Reading an antibody interface against NblA

The starting design is an antibody Fv modelled against a largely helical surface of NblA, the phycobilisome degradation protein of Nostoc. Every structure and outcome here is a computed prediction, with no experiment behind it.

Target: MNEYDYLRAFVMERFDSEVTTEVDPLHDQHKLLLLQKNYLEAARLETLRDRILQELYIKRARAEEIINWLSLDNQLRRECTT

Starting design: VH: EVQLQQSGAELVRPGALVKLSCKASGFTFAIHSMHWVKQRPEQGLEWIGRIFPLTGNTIYDPKFQGKASITADTSSNTAYLQLSSLTSEDTAVYYCARVNQPSGGYALDYWGQGTSVTVSS VL: DIQMTQSPASLSVSVGETVTITCRASENIRNELAWYQQKQGKSPQLLVYAASNLADGVPSRFSGSGSGTQYSLKINSLQSEDFGNYYCQHFIRSPTRTFGGGTKLEIK

A model of the two together, with the target as the first chain:
């Protein structure tokens, strides 16, 4: 296995951790607001939660793209060695 | 070839503690999250939690916090599930499984054969 | 936590028929959904990941589809070896309720 596989694994692990710490608690708070019949604040929280999750997905995709580009670049440089 | 070999069946008393093992081979253990899944007789699948072996970071279903403890030993390529304060509700088959690859979408692509735990009074 | 509702709970069908199993999530899970097959007495096996991608070695008669909160597993031209239990799973949005309740597929 190579270093790029380790970087890809770390990106996924970070994503799992960030969803668990930043998104899942908002899900629990959303349930509480619905039980309290606070529908306006529940809708605002839902929008915030979805935006945060979208940003986490974008962050994951950008990191994966960079790693893939670095892996390809490193492979091309090795093929050009004497 | 990817293999997950689980430890043998356990017959234990209520209140006891058991530690199950899942030995991995055929892949880079340190960078694949290892998951544990419970299946009671004639029941569906319940997710217990997972560990990322390289860092030791764990995530648990809240139902299993305080019940389950997941560890991994990268020198032996083995993940462990410890179950404490056993009751009849813990009687089940326990599976370990790995995430299918380090990047992209994930799923549990390889599963161990399962370990039967029977808690008898 | 995200509720995963899988339907139907059981199906009795004949070889050669086409079957659709549905998994509904209580919230948008952004295609982070897998399908598994568990034959009697065996460990689960991965069929589909990321909603629509077939795992290696899975016959093309299986297909996954869906987005948002609704996902389906379709089995075209059912074979005798396809009988068993089917589960959907969501991982990343909420670890607390990751599996659907399952679908038992039986020979009619």
């Amino acid at each position: 296995m190579n270093e790029y596989d380790y970087l890809r694994a770390f990106v996924m692990e970070r994503f799992d951790s960030e969803v668990t710490t930043e998104v899942d608690p908002l899900h629990d708070q959303h349930k509480l607001l619905l039980l309290q019949k606070n529908y306006l604040e529940a809708a605002r929280l839902e929008t915030l939660r979805d935006r945060i999750l979208q940003e986490l997905y974008i962050k994951r995709a950008r990191a994966e793209e960079i790693i893939n580009w670095l892996s390809l670049d490193n492979q091309l440089r090795r093929e050009c060695t004497t | 070839e990817v293999q997950l070999q689980q430890s043998g069946a356990e017959l234990v008393r209520p209140g006891a503690l058991v530690k199950l093992s899942c030995k991995a081979s055929g892949f880079t253990f340190a960078i694949h999250s290892m998951h544990w899944v419970k299946q009671r007789p004639e029941q569906g699948l319940e997710w217990i939690g997972r560990i990322f072996p390289l860092t030791g970071n764990t995530i648990y279903d809240p139902k299993f916090q305080g019940k389950a403890s997941i560890t991994a030993d990268t020198s032996s390529n083995t993940a462990y599930l410890q179950l404490s304060s056993l009751t009849s509700e813990d009687t089940a088959v326990y599976y370990c499984a790995r995430v299918n690859q380090p990047s992209g979408g994930y799923a549990l692509d390889y599963w161990g054969q399962g370990t039967s735990v029977t808690v008898s009074s | 936590d995200i509720q995963m509702t899988q339907s139907p709970a059981s199906l009795s069908v004949s070889v050669g028929e086409t079957v659709t199993i549905t998994c509904r999530a209580s919230e948008n899970i952004r295609n982070e959904l897998a399908w598994y097959q568990q034959k009697q007495g065996k460990s689960p096996q991965l069929l589909v990941y990321a909603a629509s991608n077939l795992a290696d070695g899975v016959p093309s008669r299986f297909s996954g589809s869906g987005s948002g909160t609704q996902y389906s597993l379709k089995i075209n031209s059912l074979q005798s070896e396809d009988f068993g239990n089917y589960y959907c799973q969501h991982f990343i949005r909420s670890p607390t309720r990751t599996f659907g309740g399952g679908t038992k597929l039986e020979i009619k």

Heavy-chain residues carry the prefix H:, light-chain residues L:, and target residues none; numbering is sequential along each chain, not an antibody scheme. The heavy chain follows the target from M1 to T20, with H:I31 against D5, Y6 and A9, H:F52 against A9 and E13, H:Y106 on M12, and H:R50 forming salt bridges with E13 and D16. The light chain reaches further along, where L:E27 pairs with R49, L:R30 lies on L53 and Y57, and L:E32 pairs with R60. Each variant is compared with the incumbent, the best design so far.

In a word, the prediction for L:R30Y with L:I92F is worse. Originally L:R30 also hydrogen-bonds to Q54, while L:I92 only grazes F15 and V19. With both aromatic rings installed, the model finds no dependable pose, so neither substitution can be singled out.

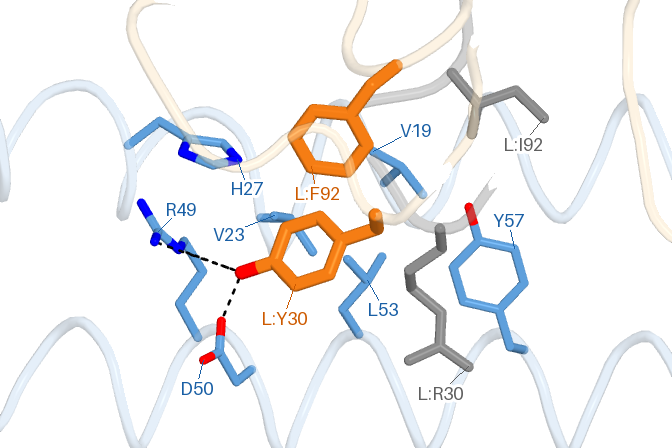
L:R30Y and L:I92F near V19, L53 and Y57, with old side chains gray, new ones orange and target residues blue. These views use one predicted model apiece and draw its polar contacts as dashes; the text counts only contacts that most of the models share.

The H:N57S and L:I92L variant, modelled with the target, is seemingly a weaker binder. H:N57 brushes E13, and L:I92 is equally peripheral, yet the variant cannot be placed reliably. Such faint contacts do not explain the result.

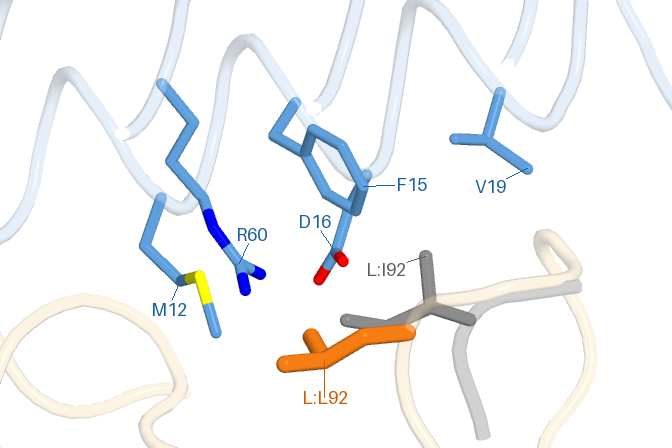
L:I92L near F15 and V19, laid onto the incumbent's pose.

Once H:A30E and H:N57R are in place, the Fv is predicted to bind more tightly, and both are carried forward. The alanine has no steady contact, whereas glutamate packs and hydrogen-bonds against Y6. In CDR-H2, arginine turns a passing touch of E13 into a salt bridge, lies against S17 and hydrogen-bonds to T20. Its length and positive charge plausibly suit this acidic stretch, though either substitution could supply the gain.

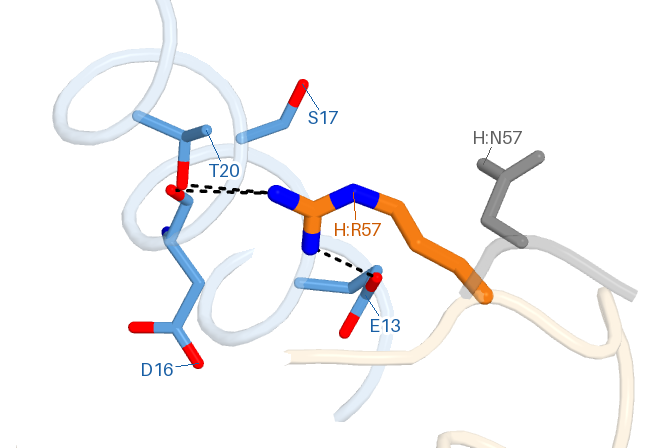
H:N57R beside E13, D16, S17 and T20.

For H:F52T, L:R93N and L:S94L together, the computed verdict is far worse. In the incumbent, H:F52 covers A9 and E13, L:R93 rests on V19, and L:S94 skims V19 and D24. No reliable pose emerges. Shortening two packing side chains may remove too much support.

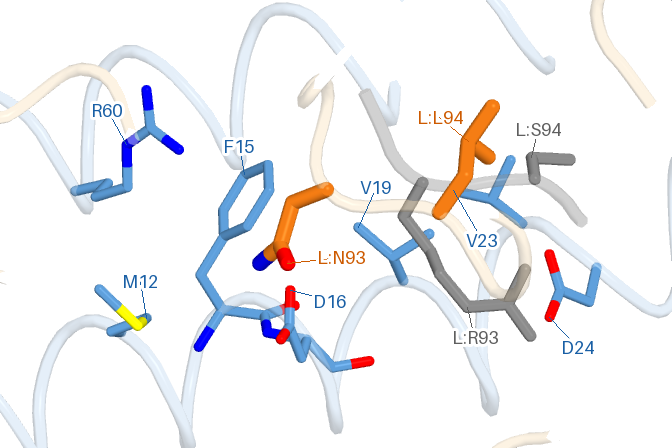
L:R93N and L:S94L near V19 and D24, laid onto the incumbent's pose.

Modelled in the complex, the H:I59V and H:Q101M variant appears to be a stronger binder, and it becomes the incumbent. H:I59 grazes D16 and T20, and valine grazes only D16. The clearer change is in CDR-H3, where glutamine hardly reaches R8 and M12 but methionine settles on D5 and A9. A flexible, nonpolar chain probably fits well over the small alanine.

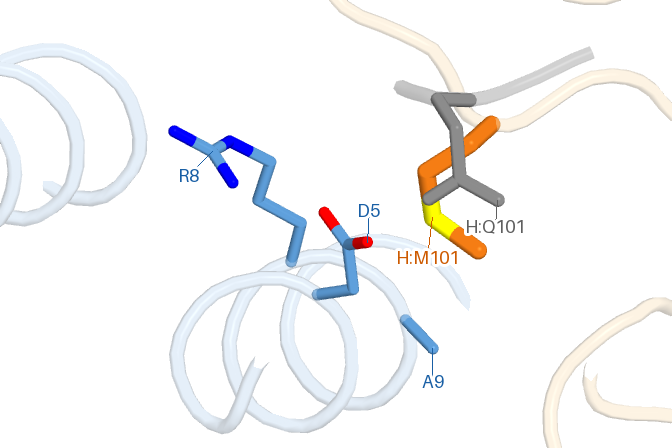
H:Q101M beside D5, R8 and A9.

With H:V59I and L:R97Q introduced, binding is expected to loosen. The restored isoleucine only brushes T20. L:R97 forms a salt bridge with D16 that neutral glutamine does not replace, and H:R57 loses its own bridge to D16 as well. Reduced charge pairing there is the likely cost, and the incumbent stays.

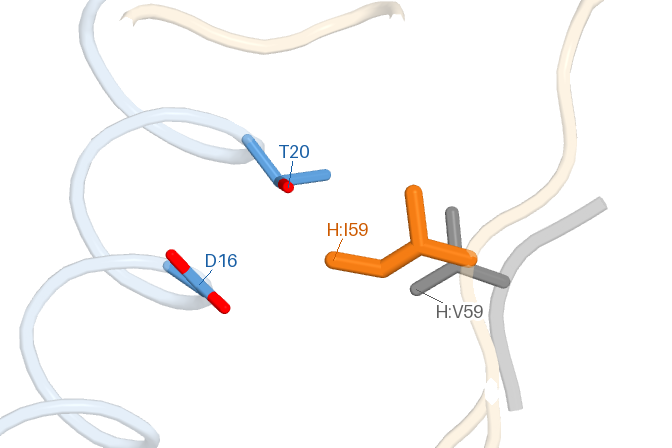
H:V59I beside D16 and T20.

Summed up, H:E30R, H:Y106V and L:R30S are predicted to be far worse. Arginine at H:30 keeps the glutamate's packing and hydrogen bond with Y6. Valine still touches M12 but lacks the tyrosine hydroxyl that can bond to its backbone, and serine keeps Y57 but gives up the hydrogen bond to Q54. H:T28 and H:I31 also lose packing. The two shortened side chains are the more obvious suspects.

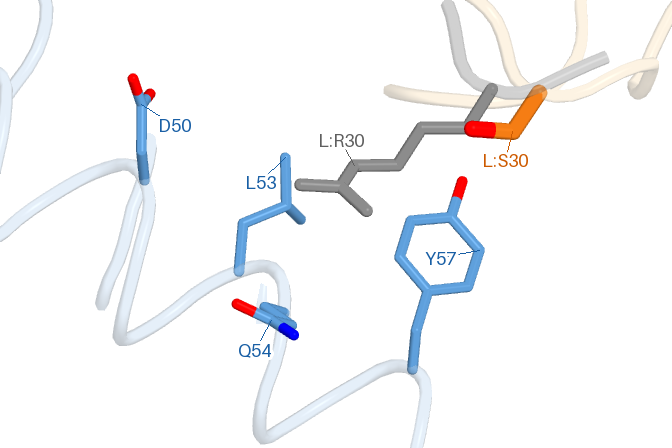
L:R30S near L53, Q54 and Y57.

The variant carrying H:T28V, L:E27Q and L:R97Y seems, in the model, a weaker binder. H:T28 packs on Y6, L:E27 skirts H27 and R49, and L:R97 pairs with D16. None of the replacements holds a steady contact, and the pose shifts. Again a setback accompanies the removal of a positive partner for D16.

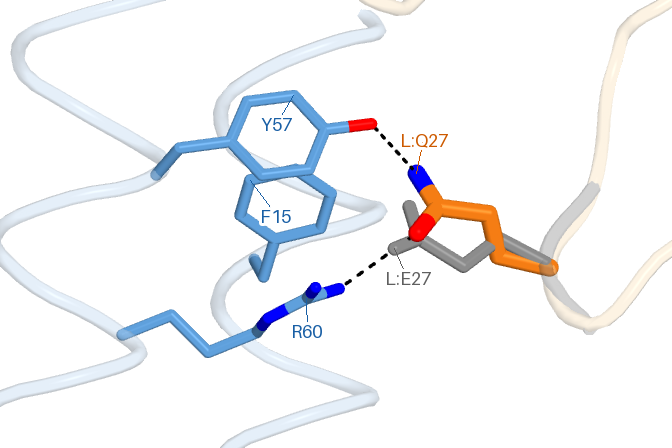
L:E27Q with F15, Y57 and R60, the incumbent laid onto the variant's pose.

After H:P102G and L:I92Y, the predicted grip on the target is looser. Proline packs on M12, which glycine scarcely reaches, while tyrosine adds L53 to the isoleucine's contact with Y57. A more flexible CDR-H3 may outweigh that addition, or the larger ring may fit poorly.

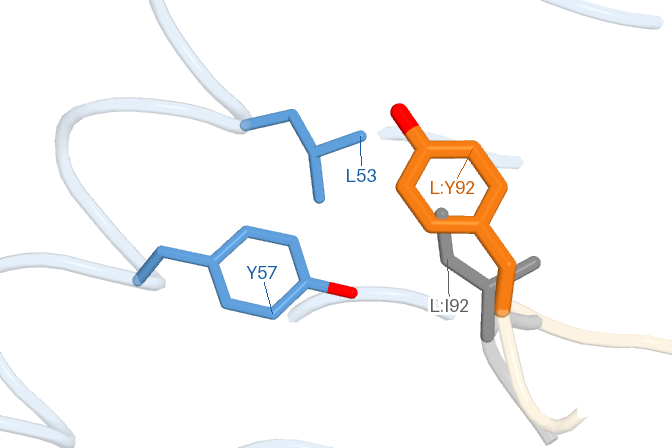
L:I92Y beside L53 and Y57.

The one-word forecast for H:L54Y, L:R30Y and L:S94Y is better, and all three enter the incumbent. At H:54, tyrosine extends the packing from Y6 to F10. L:Y30 trades the Q54 hydrogen bond for contact with L53 while keeping Y57, and L:Y94 exchanges a hydrogen bond to T20 for packing on V23, H27 and R49. L:R93 also ceases to crowd the like-charged R49. Broader packing probably helps, and the earlier setback with L:R30Y may reflect its partner substitution or its different background.

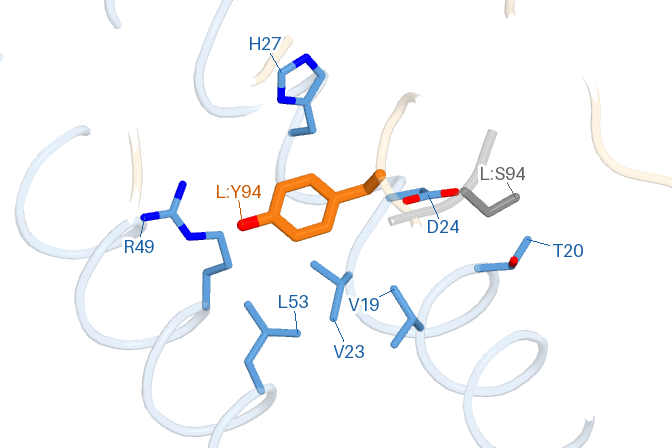
L:S94Y among T20, V23, H27 and R49.

In complex with the target, the H:T28F, H:P102N and L:R93K variant is computed to be a much weaker binder. Phenylalanine meets M1 instead of Y6, and asparagine loses the proline's packing on R8 and M12. L:R93 by now bridges D16 and D24, hydrogen-bonds to T20 and packs on V19, whereas lysine merely grazes V19 and D24. Charge alone apparently cannot reproduce the contacts of arginine's branched head.

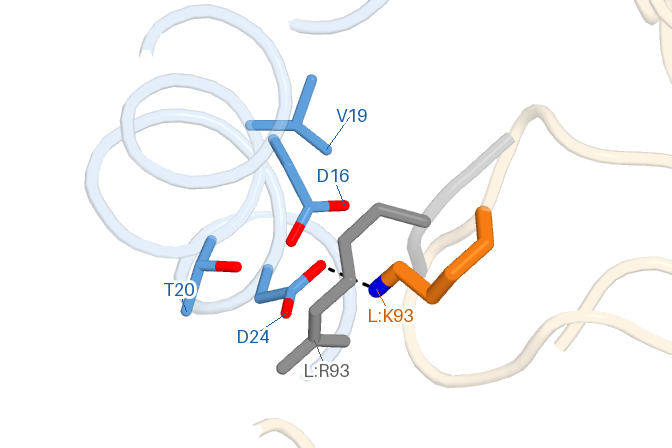
L:R93K near D16, V19, T20 and D24.

When L:E32M and L:R93V are made, the Fv is expected to bind more loosely. Methionine preserves the packing on Y57 but loses the salt bridge to R60. Valine stays against D16 and V19 but drops the arginine's salt bridges and hydrogen bond. Nonpolar contact seems a poor exchange for these polar links.

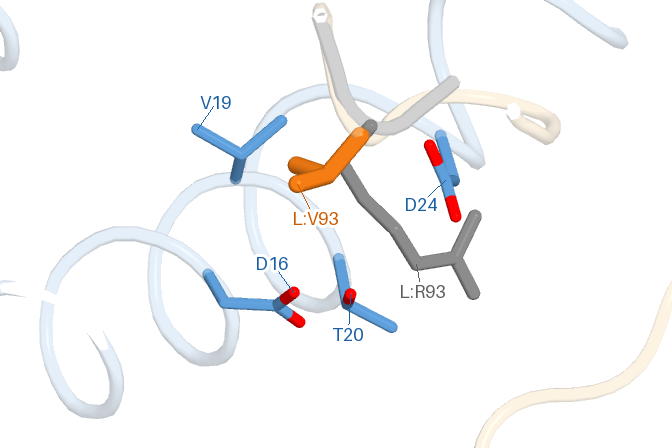
L:R93V near D16, V19, T20 and D24.

Put briefly, H:L108M with L:E32G is neutral in the prediction, so the incumbent is retained. Neither residue at H:108 engages the target, and glycine gives up both Y57 and R60. Meanwhile H:M101 moves from D5 onto A9, M12 and E13, and H:P102 loses its packing. Either the R60 bridge matters little or this rearrangement compensates.

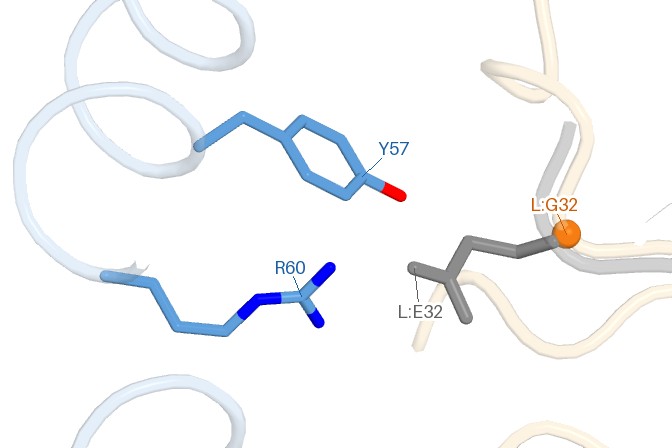
L:E32G near Y57 and R60.

The modelled H:I31M and H:R57W variant looks like a far weaker binder. H:I31 sits against D5, Y6 and A9, while H:R57 bridges E13 and D16 and also contacts S17 and T20. The variant has no trustworthy pose. Bulky, uncharged tryptophan cannot form those salt bridges, a plausible cause, although the methionine may contribute.

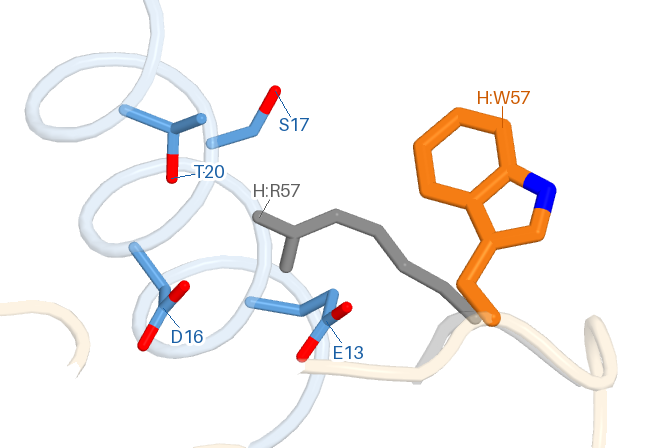
H:R57W near E13, D16, S17 and T20, laid onto the incumbent's pose.

Once H:Y54F, H:R57T and L:Y30Q are introduced, predicted binding is much looser. The tyrosines being replaced pack on Y6 and F10 and on L53 and Y57, respectively. Again no pose is dependable. Phenylalanine at least keeps a ring, so suspicion falls more on the lost ring at L:30 and on threonine, which is short and uncharged where arginine reaches two carboxylates.

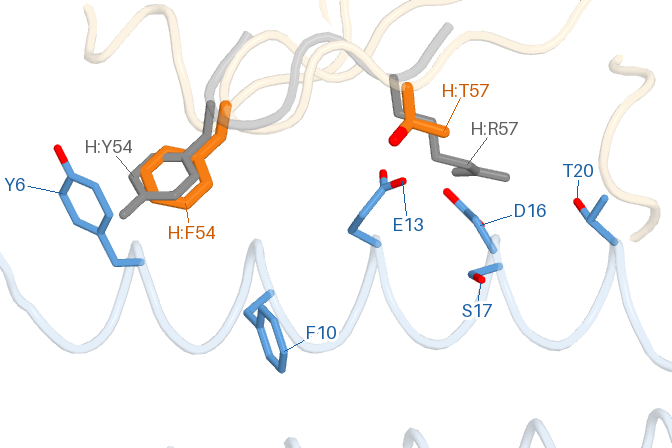
H:R57T and H:Y54F near Y6, F10, E13 and D16.

In a word, H:Y54L, H:P102N and L:Y94S are predicted to be better, and they are kept. Leucine returns to packing on Y6 without F10, and serine recovers its T20 hydrogen bond at the expense of V23, H27 and R49. Asparagine leaves R8 and M12 to pack on D5 and hydrogen-bond to its backbone, while H:M101 shifts onto A9, M12 and E13. The same asparagine made no steady contact in an earlier combination, so its value appears to depend on context.

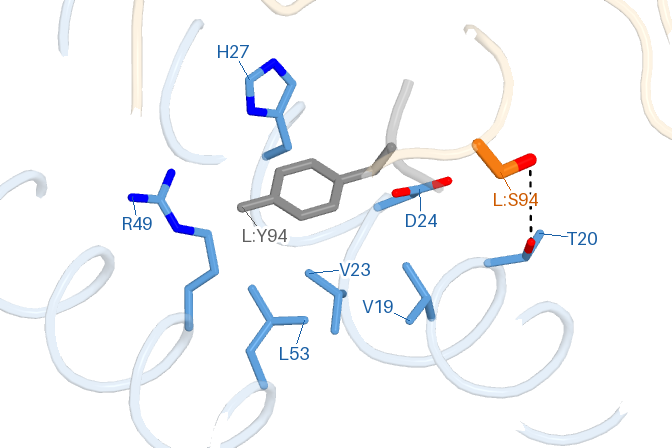
L:Y94S among T20, V23, H27 and R49.

This incumbent is the best design overall, with a confidently modelled interface and predicted binding far better than at the start. It retains H:A30E, H:N57R, H:I59V, H:Q101M, H:P102N and L:R30Y.

Final design: VH: EVQLQQSGAELVRPGALVKLSCKASGFTFEIHSMHWVKQRPEQGLEWIGRIFPLTGRTVYDPKFQGKASITADTSSNTAYLQLSSLTSEDTAVYYCARVNMNSGGYALDYWGQGTSVTVSS VL: DIQMTQSPASLSVSVGETVTITCRASENIYNELAWYQQKQGKSPQLLVYAASNLADGVPSRFSGSGSGTQYSLKINSLQSEDFGNYYCQHFIRSPTRTFGGGTKLEIK

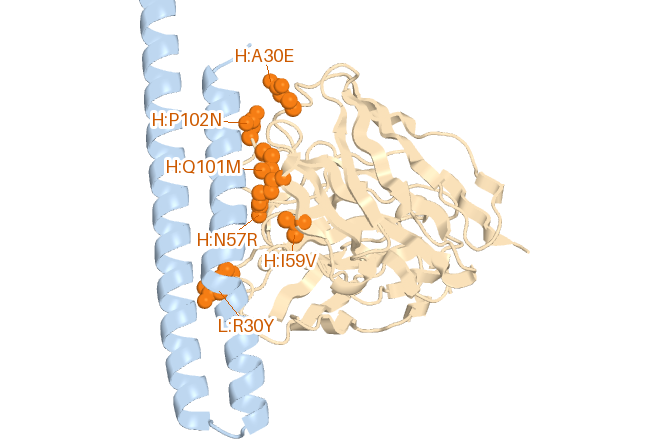
The whole final complex, target pale blue and binder pale orange, with side chains that differ from the start as orange spheres.

The predictions favor, above all, positive charge facing E13 and D16, supplied by arginines at H:50, H:57 and L:97. Around Y6, A9 and M12 they favor close packing from H:I31, H:F52, H:M101 and H:Y106, supported by hydrogen bonds from H:E30 to Y6 and from H:N102 and H:Y106 to the target backbone. On the light chain, tyrosine at L:30 suits L53 and Y57, and a small hydroxyl at L:94 suffices for T20. The salt bridge from L:E32 to R60 appears more negotiable.

The predictions discourage uncharged residues in place of H:R57 or L:R97, and smaller side chains at H:52 and H:106. Variants that replace L:I92 or L:R93 also fare worse, although L:R93 makes no steady contact in the final model. Because every substitution is tested in company, these preferences remain inferences, firmest where several variants agree.